Substitutions in a nanobody against a bacterial CHRD domain-containing protein

The target was a bacterial CHRD domain-containing protein: MTVSLGQQNGSGESGSATLTKVGDRTKVVINLQSSSATAISQPAHIHKGSCAKLDPTPQYALTNVRVGKSTTTVNVKLDDLRKGSYAINVHKSMADLKTYVACGDIGSAKPSPSGGSGGYKY

The starting nanobody, numbered sequentially along the chain, was: QVQLVESGGGLVRTGGSLRLSCAASGSVDSSYVFKWYRQAPGLQREWIATIINNDETDYASSVEGRFTGSRENEETVYLYLNNLEPEDTAVYYCEVSRWWDPRDYWGQGTQVTVSS

Co-folded model of the target and the binder:
Amino acid sequence: MTVSLGQQNGSGESGSATLTKVGDRTKVVINLQSSSATAISQPAHIHKGSCAKLDPTPQYALTNVRVGKSTTTVNVKLDDLRKGSYAINVHKSMADLKTYVACGDIGSAKPSPSGGSGGYKY
Amino acid sequence: QVQLVESGGGLVRTGGSLRLSCAASGSVDSSYVFKWYRQAPGLQREWIATIINNDETDYASSVEGRFTGSRENEETVYLYLNNLEPEDTAVYYCEVSRWWDPRDYWGQGTQVTVSS
């Protein structure tokens, strides 16, 4: 599945993440583009919540984004990430973890509707 | 409130090694991230290492391969300085924070002097 990564805080960084089932684990490949070149290492994590309401405590660590790319196999089933409320978040640098630069919701990232297969307007 | 105390600095010869310590007091738990900085005379403070946990560390290119950070427990980190050069002479500072919290806590610094 493909997750769109939108810029955060006016970073000019955006791209996508590809999530692939690998047995009972998930391979996460981030491709990030910047309006300015970044050679720095950018931390990335999977968090609970959505990009609009992110739990700041990470659930799974991803390899840092370097030259716009990160590849990680995380010990969680893809179906569990899809069924839950999770987001992929990228920090500006290891020196500046407080600034978020890119984020994307895994699956629909809707609030869990109690009344069915999901709210359609969400 | 968090207080940090660095220690382990001193005078060493070129090629020598030191271990710096940073001990935090107060309510520092695993949600806090430790960083190391250094400041040489007449220069700006330079970020050199970040220690989120023992599996999430990174270093400035100027020290990568020579310096290693580790987190002994929630309140204590080390920085191992190896193959020291005169250019490594600086005051070394420890900083701790949570990335969702605007407050940063800094130690007083510990002097490292590398002689030729």
């Amino acid at each position: 599945m493909t997750v769109s990564l939108g810029q955060q805080n006016g970073s000019g960084e955006s791209g996508s993440a590809t999530l692939t089932k690998v047995g009972d684990r998930t391979k996460v490949v981030i491709n990030l583009q910047s309006s300015s070149a970044t050679a720095i290492s950018q931390p990335a994590h999977i968090h609970k919540g959505s990009c609009a309401k992110l739990d700041p405590t990470p659930q799974y660590a991803l390899t840092n984004v370097r030259v716009g790319k990160s590849t990680t196999t995380v010990n969680v089933k893809l179906d569990d990430l899809r069924k839950g409320s999770y987001a992929i978040n990228v920090h500006k640098s290891m020196a500046d973890l407080k600034t978020y630069v890119a984020c994307g919701d895994i699956g629909s990232a809707k609030p869990s509707p109690s009344g069915g297969s999901g709210g359609y307007k969400y | 409130q968090v207080q940090l105390v660095e220690s382990g600095g001193g005078l060493v010869r070129t090629g020598g090694s030191l271990r710096l310590s940073c001990a935090a007091s107060g309510s520092v738990d695993s949600s806090y991230v430790f960083k190391w900085y250094r400041q040489a005379p007449g220069l700006q403070r330079e970020w050199i290492a970040t220690i989120i946990n023992n599996d999430e560390t990174d270093y400035a290119s100027s020290v990568e391969g020579r310096f290693t950070g580790s987190r002994e427990n929630e309140e204590t980190v080390y920085l191992y300085l190896n193959n020291l050069e005169p250019e490594d002479t600086a005051v070394y500072y420890c900083e701790v924070s949570r990335w969702w919290d605007p407050r940063d806590y800094w130690g007083q610094g510990t002097q490292v002097t590398v002689s030729s």

All structures and binding outcomes here are predictions, with no experimental measurements behind them.

1. Val33Leu lengthened a CDR1 side chain that rested against the target's Leu97. The variant ranked worse than the starting sequence, which remained the parent. Leucine only grazed Leu97, and binder Ile52 lost its contact with target Met94, suggesting that the larger side chain fitted this hydrophobic patch less well.

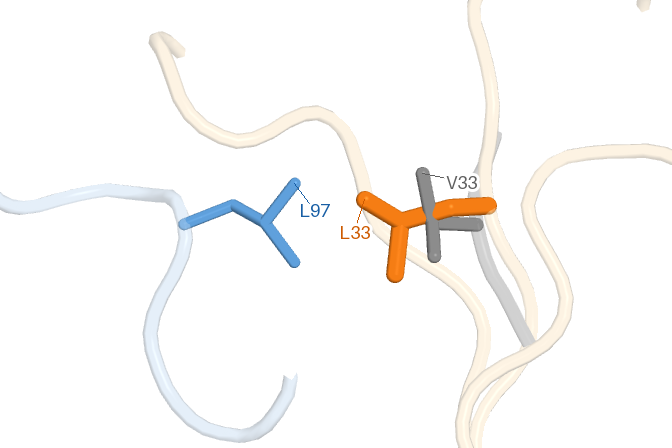
Val33Leu beside target Leu97, with the old side chain in gray, the new one in orange and the target's residues in blue. In every panel, a dashed line is a polar contact in that particular model; the discussion ignores those that don't recur across predictions.

2. Lys35Ile in CDR1 came with Arg103Glu in CDR3. Lys35 had hydrogen-bonded to the backbone of target Ala95, while Arg103 only brushed target Lys98. Predicted affinity fell, and neither was kept. Isoleucine could not make that bond and scarcely reached target Leu97, and Glu103 stayed marginal. CDR3 gained some contacts, but hydrogen bonds to target His45 and Pro56 disappeared. The lost bonds may explain the decline, though neither substitution was tested alone.

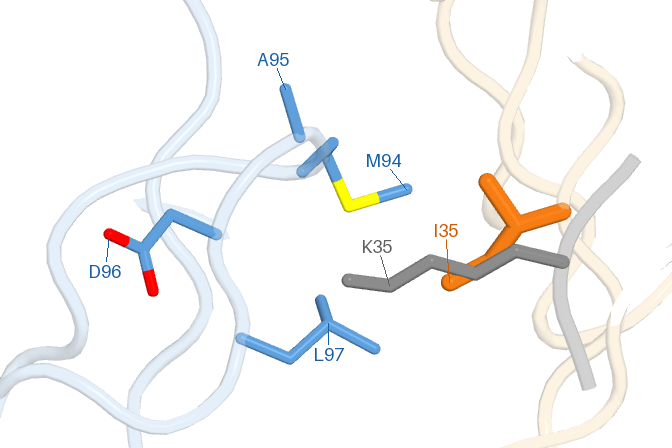
Lys35Ile with target Met94, Ala95, Asp96 and Leu97.

3. Thr57Lys replaced a CDR2 residue in faint contact with target Met94. Computed binding went up, and this became the parent sequence. Lysine touched Met94 just as lightly, so the contacts did not explain the gain.

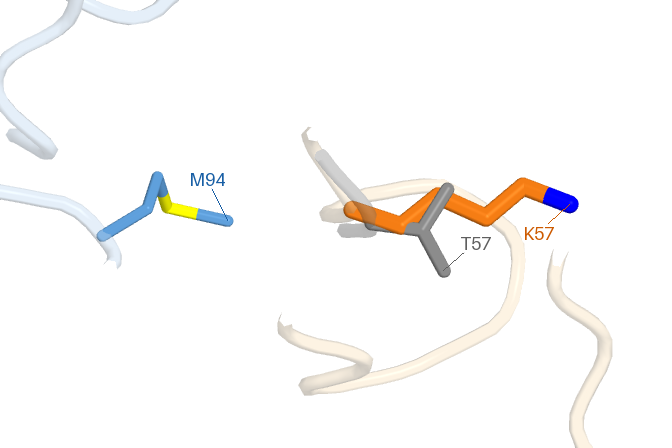
Thr57Lys near target Met94.

4. Ser31Thr and Pro102Glu changed a CDR1 residue with no stable target contact and a CDR3 residue that skimmed target Lys98. The modelled interface improved, and both were carried forward. Neither new residue engaged the target more closely, but binder Ser97 and the backbone of binder Arg98 gained hydrogen bonds to target Lys98. Binder Trp99 picked up target Thr57 while giving up its Pro56 bond and Lys98 packing. A resettling of CDR3 may have helped, but the credit could not be assigned to either substitution.

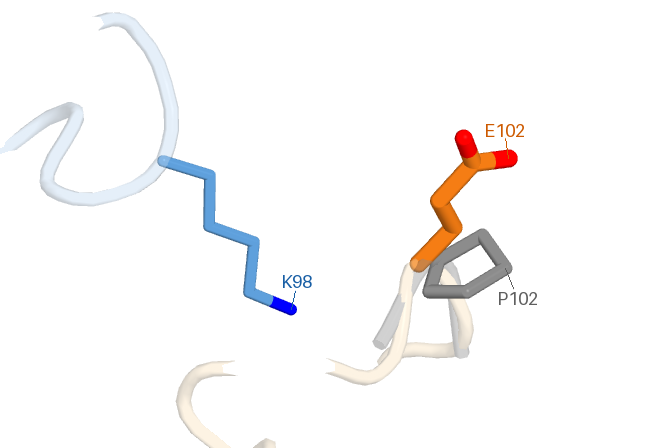
Pro102Glu near target Lys98.

5. Lys35Thr shortened the side chain that bonded to the backbone of target Ala95. It ranked worse than the parent sequence and was dropped. Threonine made no lasting target contact, and the bond from binder Ser97 to target Lys98 also vanished. Threonine can donate a hydrogen bond, but it probably lacked the reach.

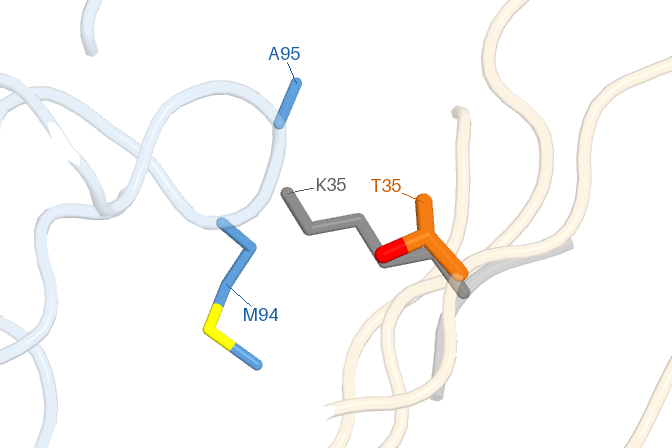
Lys35Thr with target Met94 and Ala95.

6. Ser97Tyr put an aromatic ring at a CDR3 position that hydrogen-bonded to target Lys98. Computed binding went down, so serine stayed. Tyrosine lay against Lys98 without bonding to it, and the bonds from binder Arg98 to that lysine and from binder Asp58 to target Ser41 were lost. The added packing apparently could not repay the polar contacts.

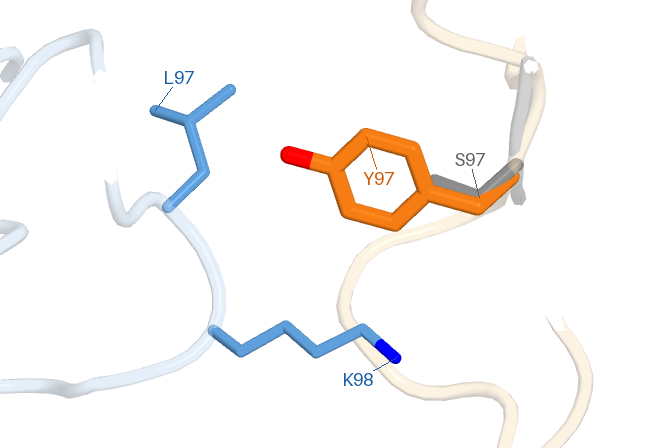
Ser97Tyr with target Leu97 and Lys98.

7. Asp58Ala trimmed a CDR2 residue that, in the parent sequence, hydrogen-bonded to target Ser41 and Asn64, formed a salt bridge with Arg66 and leaned on Met94. The modelled interface deteriorated, and the variant was set aside. Alanine kept only the Met94 contact, which pointed to the missing carboxylate as the cause.

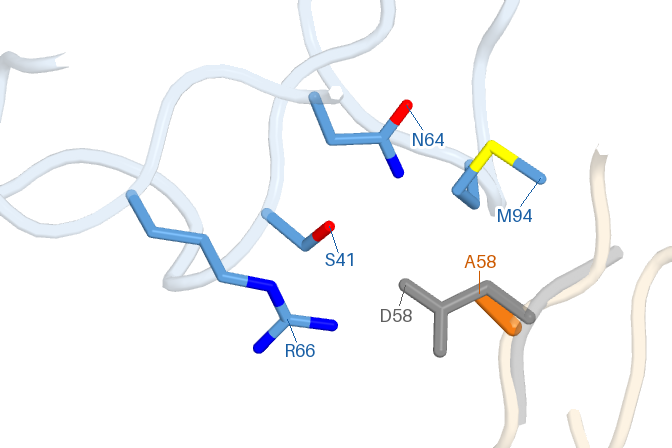
Asp58Ala among target Ser41, Asn64, Arg66 and Met94.

8. Lys35Glu and Lys57Ile replaced two binder lysines, the first bonded to the backbone of target Ala95 and the second just touching target Met94. Predicted affinity fell sharply, and both were discarded. The nanobody could no longer be placed reliably on the target. Glutamate cannot donate a hydrogen bond to a backbone carbonyl, which fitted the earlier results at position 35, but losing Lys57 may also have mattered.

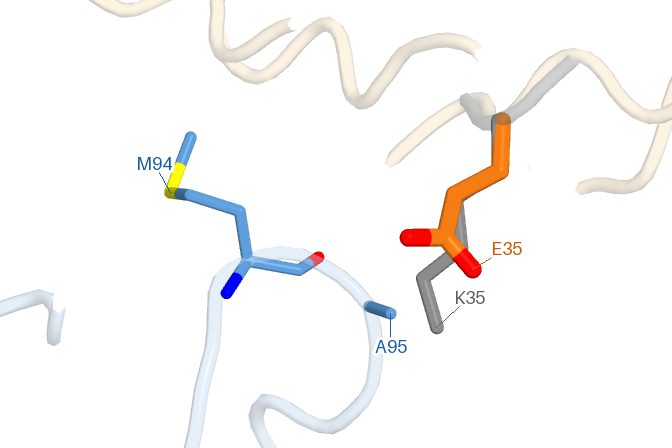
Lys35Glu with target Met94 and Ala95, the variant laid onto the earlier design's pose.

9. Trp99His and Asp104Glu both altered CDR3. Trp99 had nestled among target His45, Pro56, Thr57, Pro58, His91 and Leu97, and Asp104 had formed a salt bridge with target Lys98. The variant ranked far worse and was not kept. Its binding mode was too uncertain to read contacts from. Histidine probably covered too little of the tryptophan's site, and the longer glutamate may have strained the salt bridge, but the effects could not be separated.

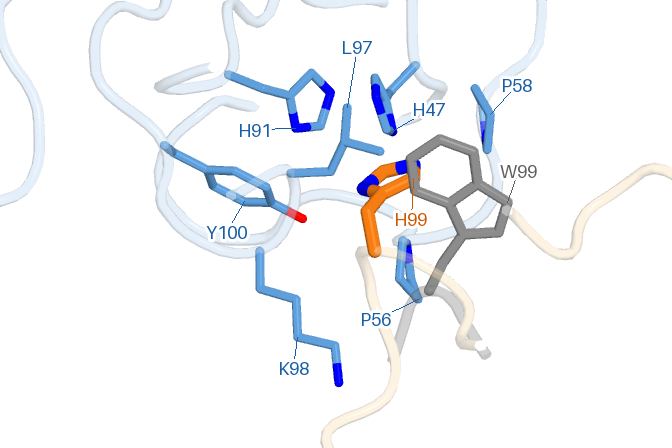
Trp99His with target His47, Pro56, Pro58, His91, Leu97, Lys98 and Tyr100.

10. Asp104Leu swapped the salt-bridge partner of target Lys98 for a hydrophobic residue of similar shape. Computed binding went down, leaving the parent sequence in place. Leucine found no consistent target contact, and binder Ser97 lost its bond to Lys98. Despite some new packing elsewhere, the negative charge seemed to be needed.

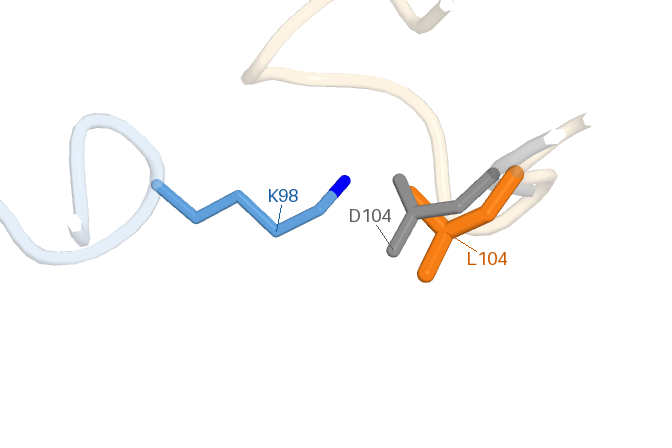
Asp104Leu near target Lys98.

11. Ile52Thr placed a smaller, more polar residue where CDR2 pressed against target Leu97. The modelled interface deteriorated greatly, so isoleucine was retained. Threonine met target Met94 instead, binder Glu56 moved its hydrogen bond from target His45 to the Asn64 backbone, and bonds to target Ser41 and Lys98 were lost. Isoleucine's hydrophobic bulk had probably held CDR2 in position.

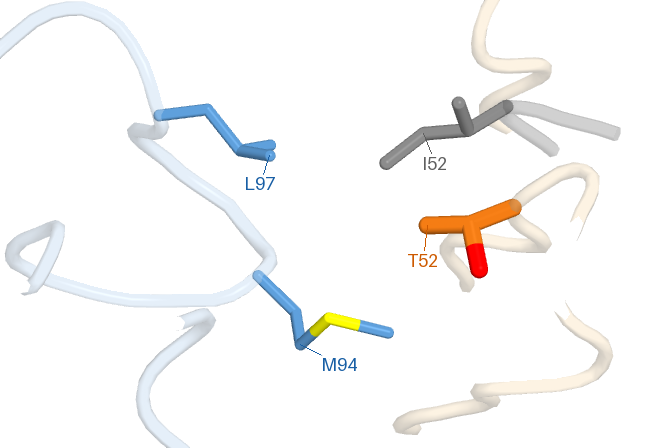
Ile52Thr with target Met94 and Leu97.

12. Trp100Gly removed a large CDR3 side chain that sat against target Pro56. Predicted affinity rose sharply, and the variant became the parent sequence. Glycine hardly contacted Pro56. The backbone of binder Glu102 now bonded to target Lys98 in place of binder Ser97 and Arg98, and Trp99 lost contact with target His45. Less bulk or more backbone freedom may have let the loop settle more comfortably.

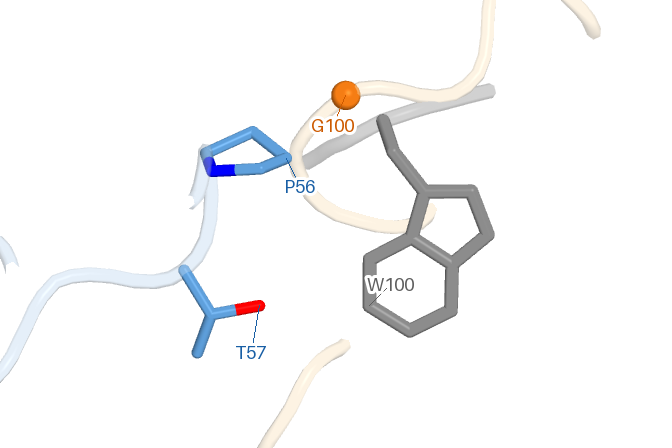
Trp100Gly with target Pro56 and Thr57.

13. Val33Gly and Lys57Gln changed the valine resting on target Leu97 and the lysine at the fringe of target Met94. This pair ranked far worse and was dropped. No dependable model of the complex emerged. Glycine may have left a gap beside Leu97, which with Val33Leu would suggest a narrow size preference, although Lys57Gln could share the blame.

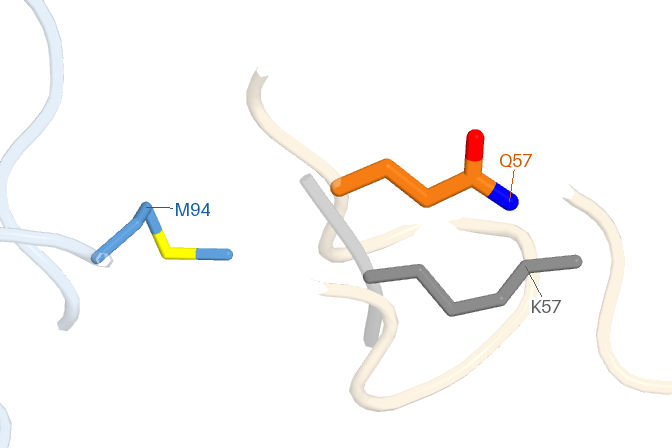
Lys57Gln near target Met94.

14. Gly100Pro stiffened the CDR3 position that lightly touched target Pro56. Computed binding went down steeply, and glycine stayed. The new proline made fuller contact with Pro56, as tryptophan once had. Since both ranked well below glycine, flexibility or small size probably counted for more here than packing.

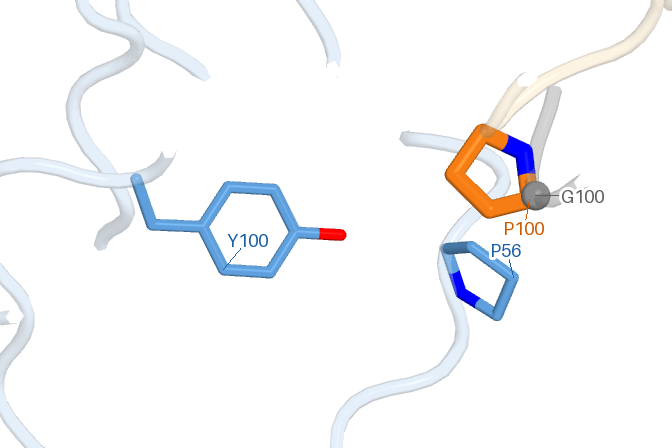
Gly100Pro with target Pro56 and Tyr100, the old binder laid onto the new pose.

15. Trp99Asn put a small amide in place of the CDR3 ring lying against target Thr57, Pro58, His91 and Leu97. The fall in predicted affinity was large, and the parent sequence stood. The variant had no well-defined position on the target. As a single substitution, it supported the idea that the broad indole ring anchored the loop.

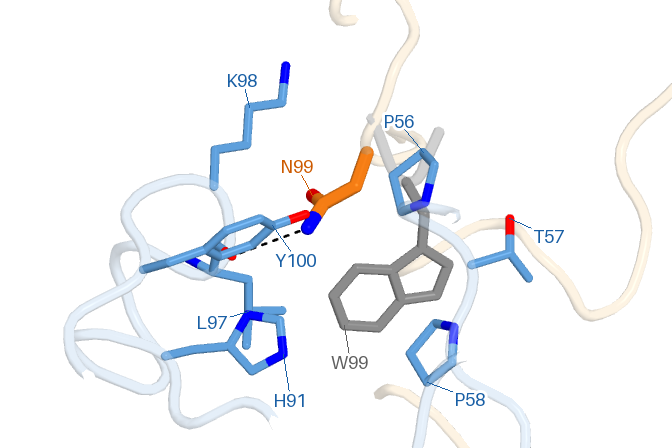
Trp99Asn with target Pro56, Thr57, Pro58, His91, Leu97, Lys98 and Tyr100.

16. Thr50Ile changed a CDR2 residue that both contacted target Met94 and hydrogen-bonded to its backbone. It ranked far worse and was rejected. Isoleucine touched Met94 and also target Leu97, but made no hydrogen bond. The loss of the hydroxyl, perhaps with some crowding, likely outweighed the extra hydrophobic contact.

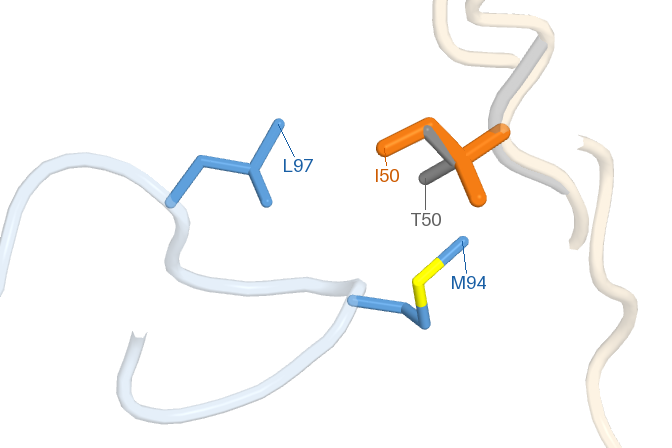
Thr50Ile with target Met94 and Leu97, the old binder laid onto the new pose.

17. Asp101His altered a CDR3 residue whose backbone hydrogen-bonded to target Lys98. Computed binding was about the same, and the parent sequence was kept. Histidine preserved the bond, presumably because a main-chain contact depends little on the side chain.

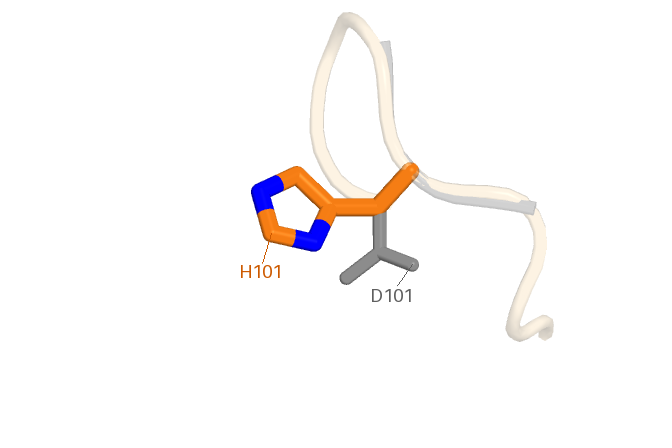
Asp101His, with no target residue close enough to be drawn.

The best design was variant 12, which carried Ser31Thr, Thr57Lys, Trp100Gly and Pro102Glu. It ranked far better than the starting nanobody, and its interface was predicted with confidence.

Its sequence was: QVQLVESGGGLVRTGGSLRLSCAASGSVDSTYVFKWYRQAPGLQREWIATIINNDEKDYASSVEGRFTGSRENEETVYLYLNNLEPEDTAVYYCEVSRWGDERDYWGQGTQVTVSS

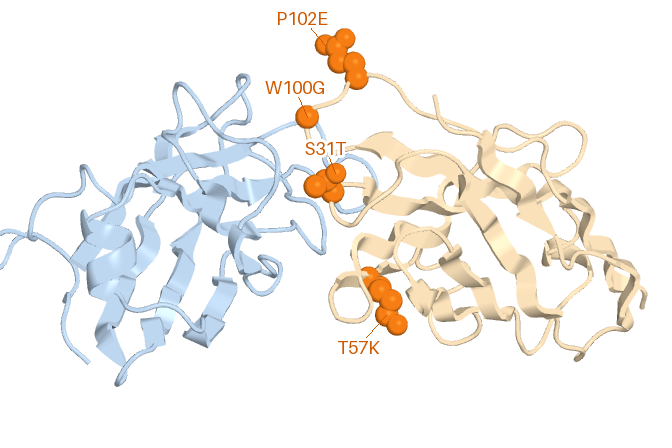
The whole final complex, with the target in pale blue, the binder in pale orange and the side chains that differ from the start as orange spheres.

Overall, the predictions favored a close hydrophobic fit around target Met94, Ala95 and Leu97, supplied by binder Val33, Ile52 and the untested framework residue Trp47. They also favored hydrogen bonds to the backbone of that target loop, from a long donor at binder position 35 and a small hydroxyl-bearing residue at 50. In CDR2, Glu56 bonded to target His45, and aspartate was preferred to alanine at 58, although its polar contacts were absent from the final model. Lysine was favored at 57 for no evident structural reason.

In CDR3, the predictions favored tryptophan at 99 against target Pro58, His91 and Leu97, glycine at 100, and aspartate at 104 to pair with target Lys98, which also bonded to the binder's backbone at 101 and 102. They argued against shrinking Trp99 or Ile52, enlarging Val33 or Ser97, putting a bulky or rigid residue at 100, and trading the polar contacts at 35, 50 or 104 for hydrophobic side chains.